The target was the HicB protein from Chroococcales: MMKYKGYEAKIEYDEEDRLFFGRVINIKDVIVFDGLSVDELEQAFHEVIDEYLSDCQTLNKTPEKPISQLSSLMSGE

The starting antibody Fv (H: heavy, L: light, each numbered sequentially; target residues unprefixed) was: VH: QVQLVQSGAEVKKPGSSVKVSCKASGYTGRFYQLHWVRQAPGQGLEWMGIIFSYSGRAYYNQRFKGRVTITADESTSTAYMELSSLRSEDTAVYYCARNTVFGPALAYWGQGTLVTVSS VL: DIVMTQTPLSLSVTPGQPASISCRSSQSLVDDDGINFLHWYLQKPGQSPQLLIYKASDRASGVPDRFSGSGSGTDFTLKISRVEAEDVGVYYCMQTFKLPHTFGQGTKLEIK

The predicted pose of the binder on its target:
Amino acid sequence: MMKYKGYEAKIEYDEEDRLFFGRVINIKDVIVFDGLSVDELEQAFHEVIDEYLSDCQTLNKTPEKPISQLSSLMSGE
Amino acid sequence: QVQLVQSGAEVKKPGSSVKVSCKASGYTGRFYQLHWVRQAPGQGLEWMGIIFSYSGRAYYNQRFKGRVTITADESTSTAYMELSSLRSEDTAVYYCARNTVFGPALAYWGQGTLVTVSS
Amino acid sequence: DIVMTQTPLSLSVTPGQPASISCRSSQSLVDDDGINFLHWYLQKPGQSPQLLIYKASDRASGVPDRFSGSGSGTDFTLKISRVEAEDVGVYYCMQTFKLPHTFGQGTKLEIK
């Protein structure tokens, strides 16, 4: 489980394609990344999160917070 | 603003190859899952393939297996699609398109490149 | 491959009247988080496709609220509450749930 700036990603390895895939979890936005090694995948994760935060600011979109944190807050509803 | 600008129209003979470029601009970071989609005259949209920006790995629609090569040059923010062994039925407008970083849909489209294959 | 089937293939609509386009997939497009990987595009005459709706129901930036999307799993609908002259073109649904990604055949909308 990779973590960066409060986001978490799950990692899957596609054995046939020899490719790592990452997807950010506990949010509704679909943020994905990929890499050929664990080091490359971790760099891609950091870059995609930084780009996500930058794009949200440019588009005047509030970045989503992880659902586990939001779920804890929303359970009192 | 993200912009995708494609290379110009081409006229090709059967059996030759074409290479279409797609230059991305209007953003500060590296971001692409870049797709290629084609449209024959009067027909619908056909997905050709994708290149993942971090790994550089490409995946192709099996209908084009062996004829399509998709590449990218990160230093110039340019992707390329090469279609070999051209046939008359490959006459189409070829589009590049990419998603936003937070959604899976193709939010940005190039202007299209007409490739005409005729003898 | 996931087959995407649109109905109708052609619509002729009086301005101001509603329109509805159906898209059916041969497999479910919803993931374990409840996200539907189904998107709608409009291709106006002579133009590139433009995104209207993503994730079944989310409007893209700049898309008027008269466009709405609904559905989940295998059955999806695009609705235009009041058709305007600029809505003319071909509407496509697209799935991005599995590779290869696939489009519906398109629905041509014309003004009567």

All structures and binding outcomes here were computed predictions, and none was measured.

The first candidate combined H:R30K and L:D31E. H:R30, in CDR-H1, formed a salt bridge with the target's E47, and L:D31, in CDR-L1, formed one with R23. Edited this way, the binder was predicted to bind less strongly than the starting design, which remained the baseline. Neither new residue held a stable contact, and H:Y59 lost its hydrogen bond to D17. Both charges were preserved, so side-chain length or shape probably mattered at one or both sites.

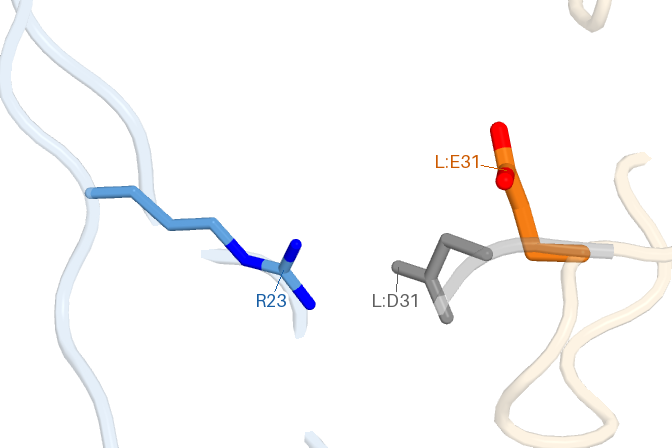
L:D31E beside R23, with the old side chain gray, the new one orange and target residues blue. Dashes in these pictures mark polar contacts in a single prediction; some don't hold up in repeat predictions, and the text doesn't count them.

The second candidate paired H:F31G with H:F102I. H:F31 only grazed E51, whereas H:F102, in CDR-H3, lay against D29, Y52, L59 and K61 and shared a backbone hydrogen bond with V30. The variant was expected to show far weaker binding than the baseline. No reliable bound arrangement emerged, so its contacts could not be read. Losing aromatic surface was a plausible cause, though the substitutions could not be separated.

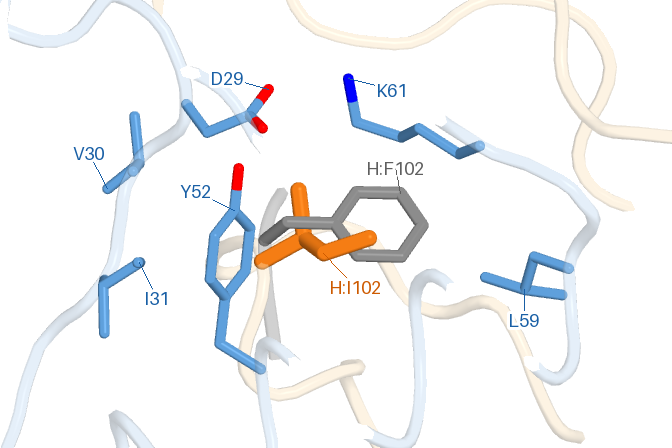
H:F102I among target residues D29, V30, Y52, L59 and K61.

Next came H:T28I and L:D31Y, replacing a threonine that brushed the target's S54 and the aspartate paired with R23. The takeaway was that predicted binding deteriorated. The isoleucine scarcely reached E51, and the tyrosine only skimmed R23. Neighbouring CDR-H1 residues gained contacts with V48, E51 and D55, while CDR-H2 lost its hydrogen bonding to D17 and its contact with L36. The added bulk may have shifted the binder, trading one part of the interface for another.

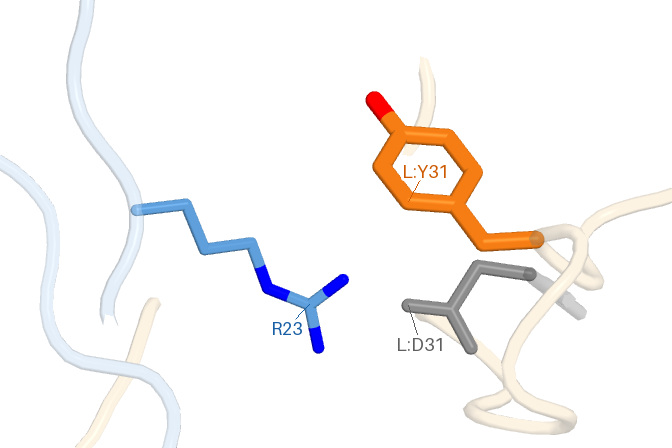
L:D31Y next to the target's R23.

The fourth candidate carried H:R57H and H:V101I. H:R57, in CDR-H2, hydrogen-bonded to the D17 backbone and touched L19, while H:V101, in CDR-H3, rested on E51, Y52 and D55. For modelled binding, the pair was beneficial, and both substitutions entered the baseline. The histidine sat against L19 and L36, and the isoleucine added V48 to the valine's partners. H:Y27 also gained a hydrogen bond to D55, and H:R30 a backbone hydrogen bond to E51. Isoleucine's extra carbon probably filled space along the target helix, although the histidine may have contributed too.

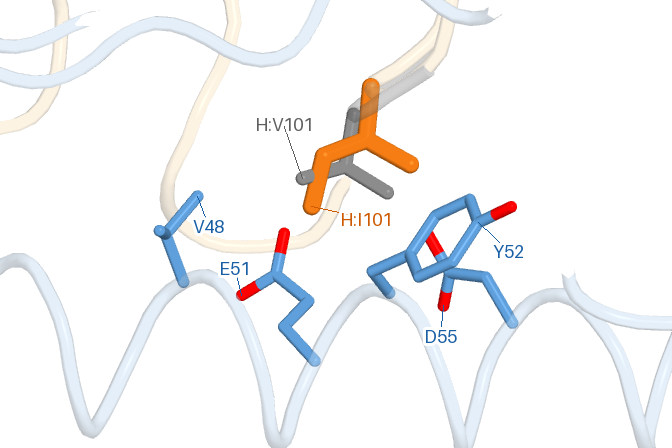
H:V101I with target residues V48, E51, Y52 and D55.

On that baseline, H:H57K and H:F102G changed the histidine beside L19 and L36 and the ring lying against D29, Y52, L59 and K61. With these substitutions, the binder was predicted to bind far less strongly. The lysine made a salt bridge with D17 and still touched L19. The glycine kept the backbone bond to V30 but none of the ring's packing, and H:Y27 lost its hydrogen bond to D55. The missing ring, perhaps along with a looser loop, seemed to outweigh the new charge pair.

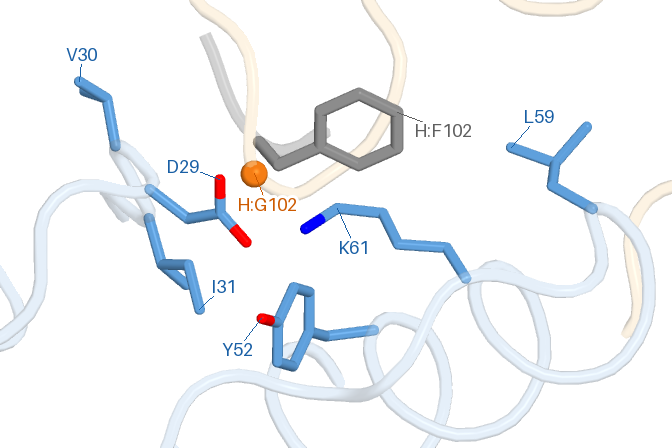
H:F102G with D29, V30, Y52, L59 and K61 of the target.

The sixth candidate introduced H:G29Y and H:Y59E. The glycine had marginal contact with E51, and the CDR-H2 tyrosine leaned on D17 and F21. This variant was expected to show much weaker binding than the baseline. H:Y29 found no lasting partner, and H:E59 sat near the acidic D14 and D17. H:Y27 let go of D55 and H:R30 of E51, although H:Y32 gained a hydrogen bond to E51. Charge repulsion was a likely cost, and replacing the glycine may also have disturbed CDR-H1.

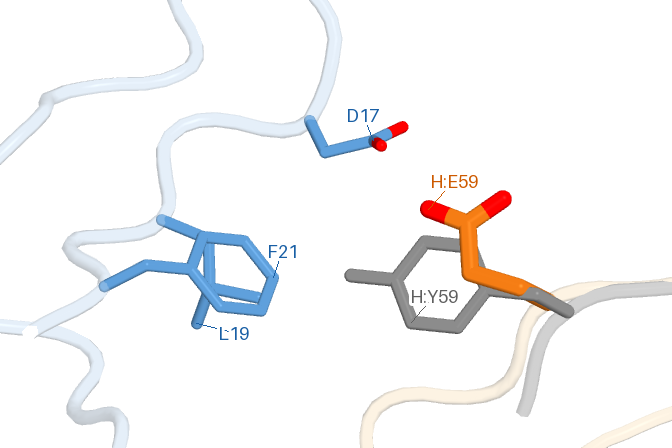
H:Y59E near target residues D17, L19 and F21.

The seventh candidate joined H:G103N to L:F37L. Both original residues met V30, the CDR-H3 glycine through a hydrogen bond between backbones and the CDR-L1 phenylalanine through packing. Here the prediction was that binding improved, and both substitutions were carried into the baseline. The leucine stayed against V30, while the asparagine only brushed it. The gains lay elsewhere: H:F52 reached F33, H:Y59 hydrogen-bonded to D34, and L:D32 formed a salt bridge with K10. Local contacts did not explain the improvement, but the binder may have settled better against the target's strands.

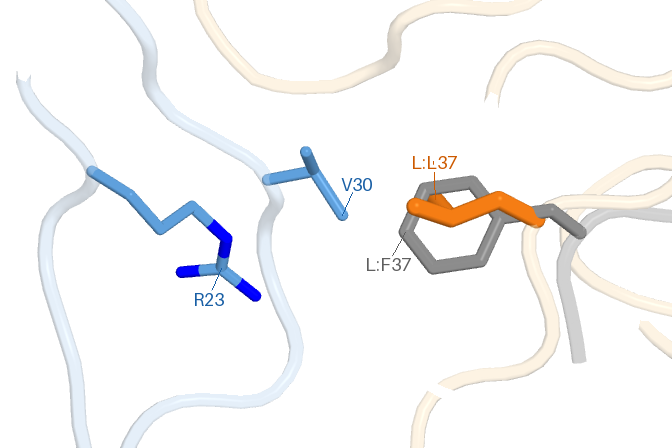
L:F37L beside the target's R23 and V30.

Two reversions followed, H:H57R and L:L37F. In the baseline, the histidine hydrogen-bonded to D34 and touched L36, and the leucine touched V30. For predicted binding, the pair was roughly neutral, so the baseline stood. The arginine formed salt bridges with D34 and E40, and the phenylalanine met R23 and V30, while H:I101 lost D55 and L:D33 lost I25. This candidate differed from the start only by H:V101I and H:G103N, which suggested that those two together were enough for the gains so far.

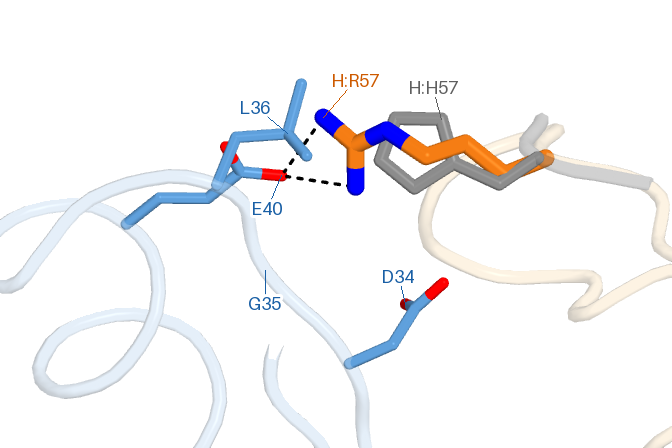
H:H57R with target residues D34, G35, L36 and E40.

The ninth candidate altered CDR-H1 with H:F31K and H:Q33L. By then H:F31 covered A44, E47, V48 and E51 and made a backbone hydrogen bond to E51, while H:Q33 hardly reached V32. So edited, the binder was computed to bind less strongly. The lysine formed a salt bridge with E47 and retained E51 but gave up A44 and V48, and the leucine remained peripheral. H:R30 lost its own bridge to E47. The lysine may therefore have merely taken over an existing charge pair while sacrificing nonpolar contact.

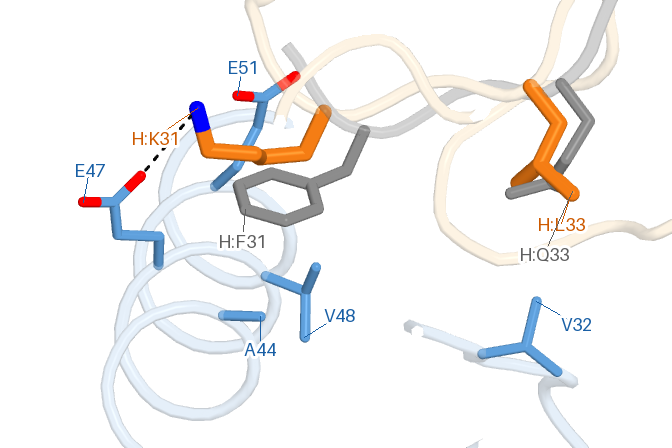
H:F31K and H:Q33L with target residues V32, A44, E47, V48 and E51.

H:Y59W and L:D33M were tried next. The tyrosine lay on L19 and F21 and hydrogen-bonded to D34. The aspartate paired with R23, touched I25 and hydrogen-bonded to the N26 backbone. The variant was expected to bind about on par with the baseline, and was not adopted. The tryptophan only grazed D17, the methionine kept just I25, and H:H57 moved from D34 and L36 to D17 and L19. The contacts did not explain why these losses cost so little.

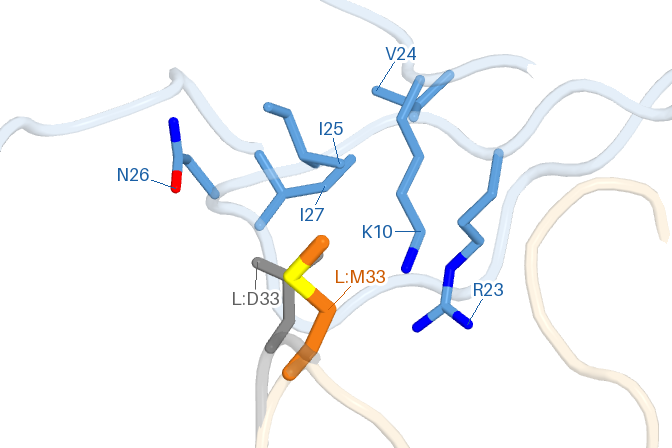
L:D33M near the target's K10 and R23 through I27.

The eleventh candidate made L:D33G and L:I35A in CDR-L1, where the aspartate engaged R23, I25 and N26 and the isoleucine rested on K28 and V30. The upshot was that modelled binding deteriorated. The glycine had only glancing contact with R23 and N26 through K28, as did the alanine with R23, K28 and V30. Shortening both side chains probably left too little surface against this target loop.

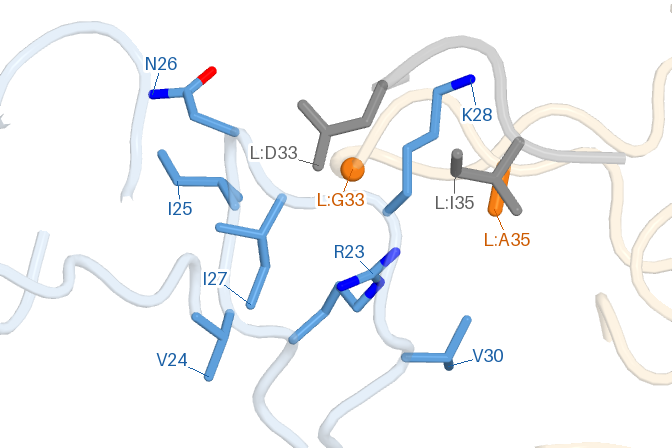
L:D33G and L:I35A with target residues R23 through K28 and V30.

The twelfth candidate combined H:F31T, at the ring spanning A44, E47, V48 and E51, with H:S55N, at a CDR-H2 serine hydrogen-bonded to D34. For computed binding, the combination was detrimental. The asparagine preserved the bond to D34, but the threonine touched only E51, and H:F52 lost F33. Reduced coverage of the helix looked the likelier cause, since threonine, like lysine before it, left A44 and V48 untouched.

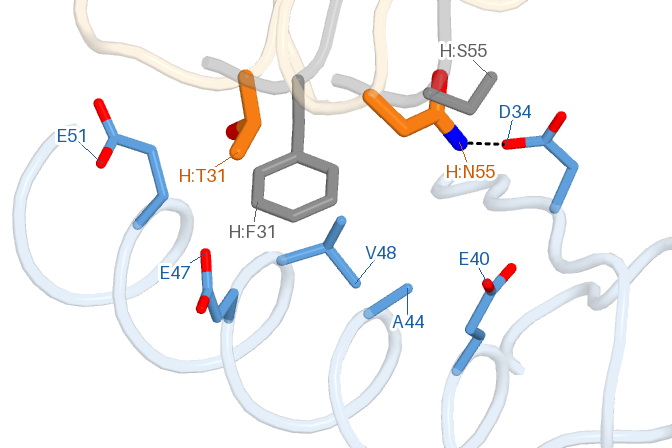
H:F31T and H:S55N with target residues D34, A44, E47, V48 and E51.

Another candidate brought together L:D33N and L:T96S. The aspartate contacted R23, I25 and N26, whereas the CDR-L3 threonine had no consistent partner. With this pair, the binder was predicted to bind less strongly. The asparagine kept I25 and hydrogen-bonded to the V24 and N26 backbones but lacked the salt bridge, and the serine stayed unengaged. Charge loss alone was an incomplete explanation, because the methionine variant had tolerated it. Other losses may have mattered, as H:F52 parted from F33, H:H57 from D34 and L:L37 from V30.

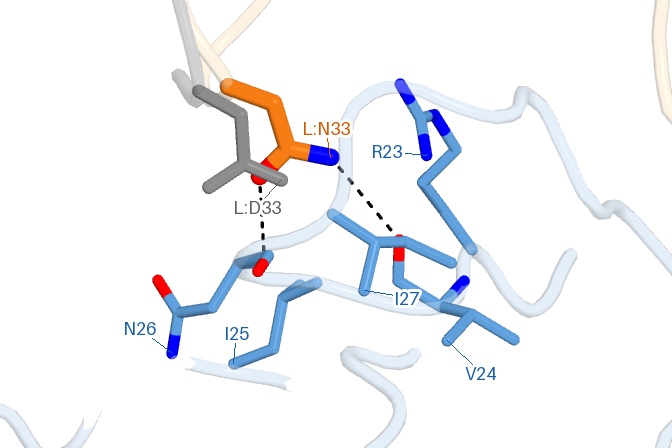
L:D33N alongside target residues R23 through I27.

The fourteenth candidate carried H:Y54L and L:K55L. The CDR-H2 tyrosine touched A44, and the CDR-L2 lysine hydrogen-bonded to the K28 backbone. Its expected binding was about level with the baseline, which was retained. H:L54 met A44 and E47, and L:L55 settled against V30, while H:F31 lost A44 and its backbone bond to E51. New packing by the leucines plausibly offset what was given up.

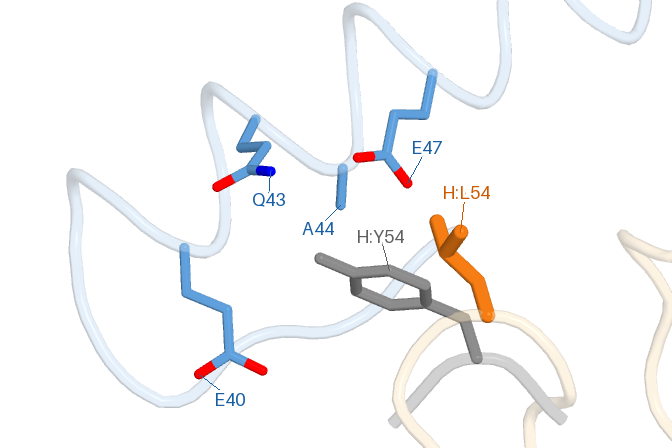
H:Y54L with the target's E40, Q43, A44 and E47.

H:F31Y and L:D31S then replaced the phenylalanine on A44, E47, V48 and E51 and an aspartate bridged to R23. The takeaway was that predicted binding held roughly steady, and the baseline was unchanged. The tyrosine retained V48 and E51, while the serine made no persistent contact. H:F52 gained V32, and H:Y54 hydrogen-bonded to Q43. An aromatic ring reaching V48 appeared adequate, and the L:D31 salt bridge seemed dispensable here, perhaps because L:D33 also paired with R23.

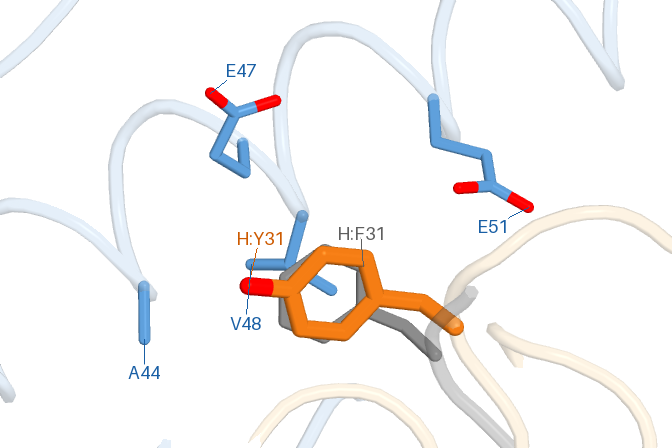
H:F31Y with target residues A44, E47, V48 and E51.

The sixteenth candidate paired H:R30Y with H:F102V. The arginine bridged to E47 and made a backbone hydrogen bond to E51, and the phenylalanine engaged D29, Y52, L59, K61 and the V30 backbone. For predicted binding, these substitutions were strongly detrimental. The tyrosine touched only E51, and the valine reached only Y52 and K61, without the backbone bond. H:F31 also lost A44, E47 and V48, although H:Y32 and H:Y54 picked up V48. Valine was probably too small to replace the ring, and losing the arginine may have added to the cost.

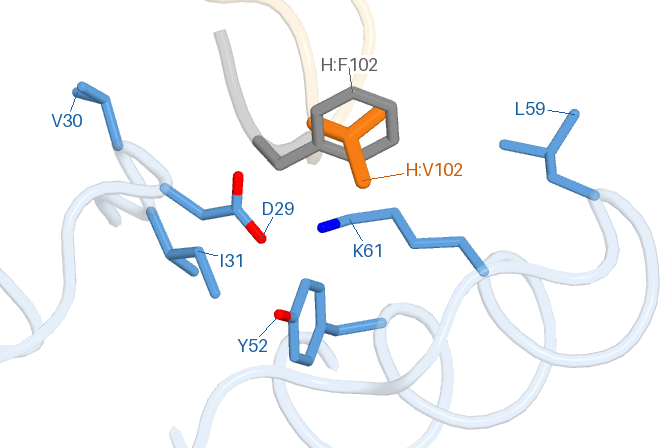
H:F102V amid target residues D29, V30, Y52, L59 and K61.

The best design overall was the seventh candidate, carrying H:R57H, H:V101I, H:G103N and L:F37L. It was predicted to bind far better than the start, with moderate confidence in its modelled interface.

Its sequence was: VH: QVQLVQSGAEVKKPGSSVKVSCKASGYTGRFYQLHWVRQAPGQGLEWMGIIFSYSGHAYYNQRFKGRVTITADESTSTAYMELSSLRSEDTAVYYCARNTIFNPALAYWGQGTLVTVSS VL: DIVMTQTPLSLSVTPGQPASISCRSSQSLVDDDGINLLHWYLQKPGQSPQLLIYKASDRASGVPDRFSGSGSGTDFTLKISRVEAEDVGVYYCMQTFKLPHTFGQGTKLEIK

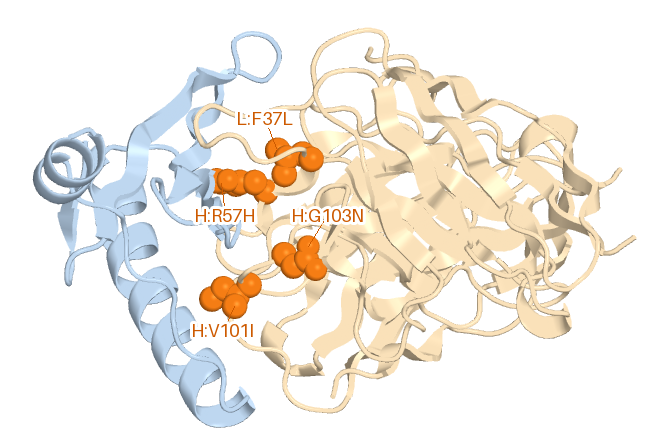
The whole final complex, with the target pale blue, the binder pale orange and side chains that differed from the start as orange spheres.

The predictions favored broad nonpolar coverage of the target's helical face from A44 to L59. That meant phenylalanine at H:102, isoleucine at H:101 accompanied by asparagine at H:103, and phenylalanine or tyrosine at H:31. Around this core, the best design paired H:R30 with E47, placed CDR-H2 aromatics on F21 and hydrogen-bond donors at D34, and set acidic CDR-L1 residues by K10 and R23, with hydrophobic L:I35 and L:L37 on V30. Alternatives were tolerated at H:54, H:57, L:37 and L:55, and new salt bridges did not reliably improve predicted binding.

The clearest thing to avoid was a smaller, nonaromatic residue at H:102, since every candidate with one fared far worse. The predictions also disfavored lysine or threonine at H:31, an acid at H:59 near D14 and D17, larger side chains at L:31, and trimming L:33 and L:35 together. Because substitutions always came in pairs, each single-position preference remained an inference.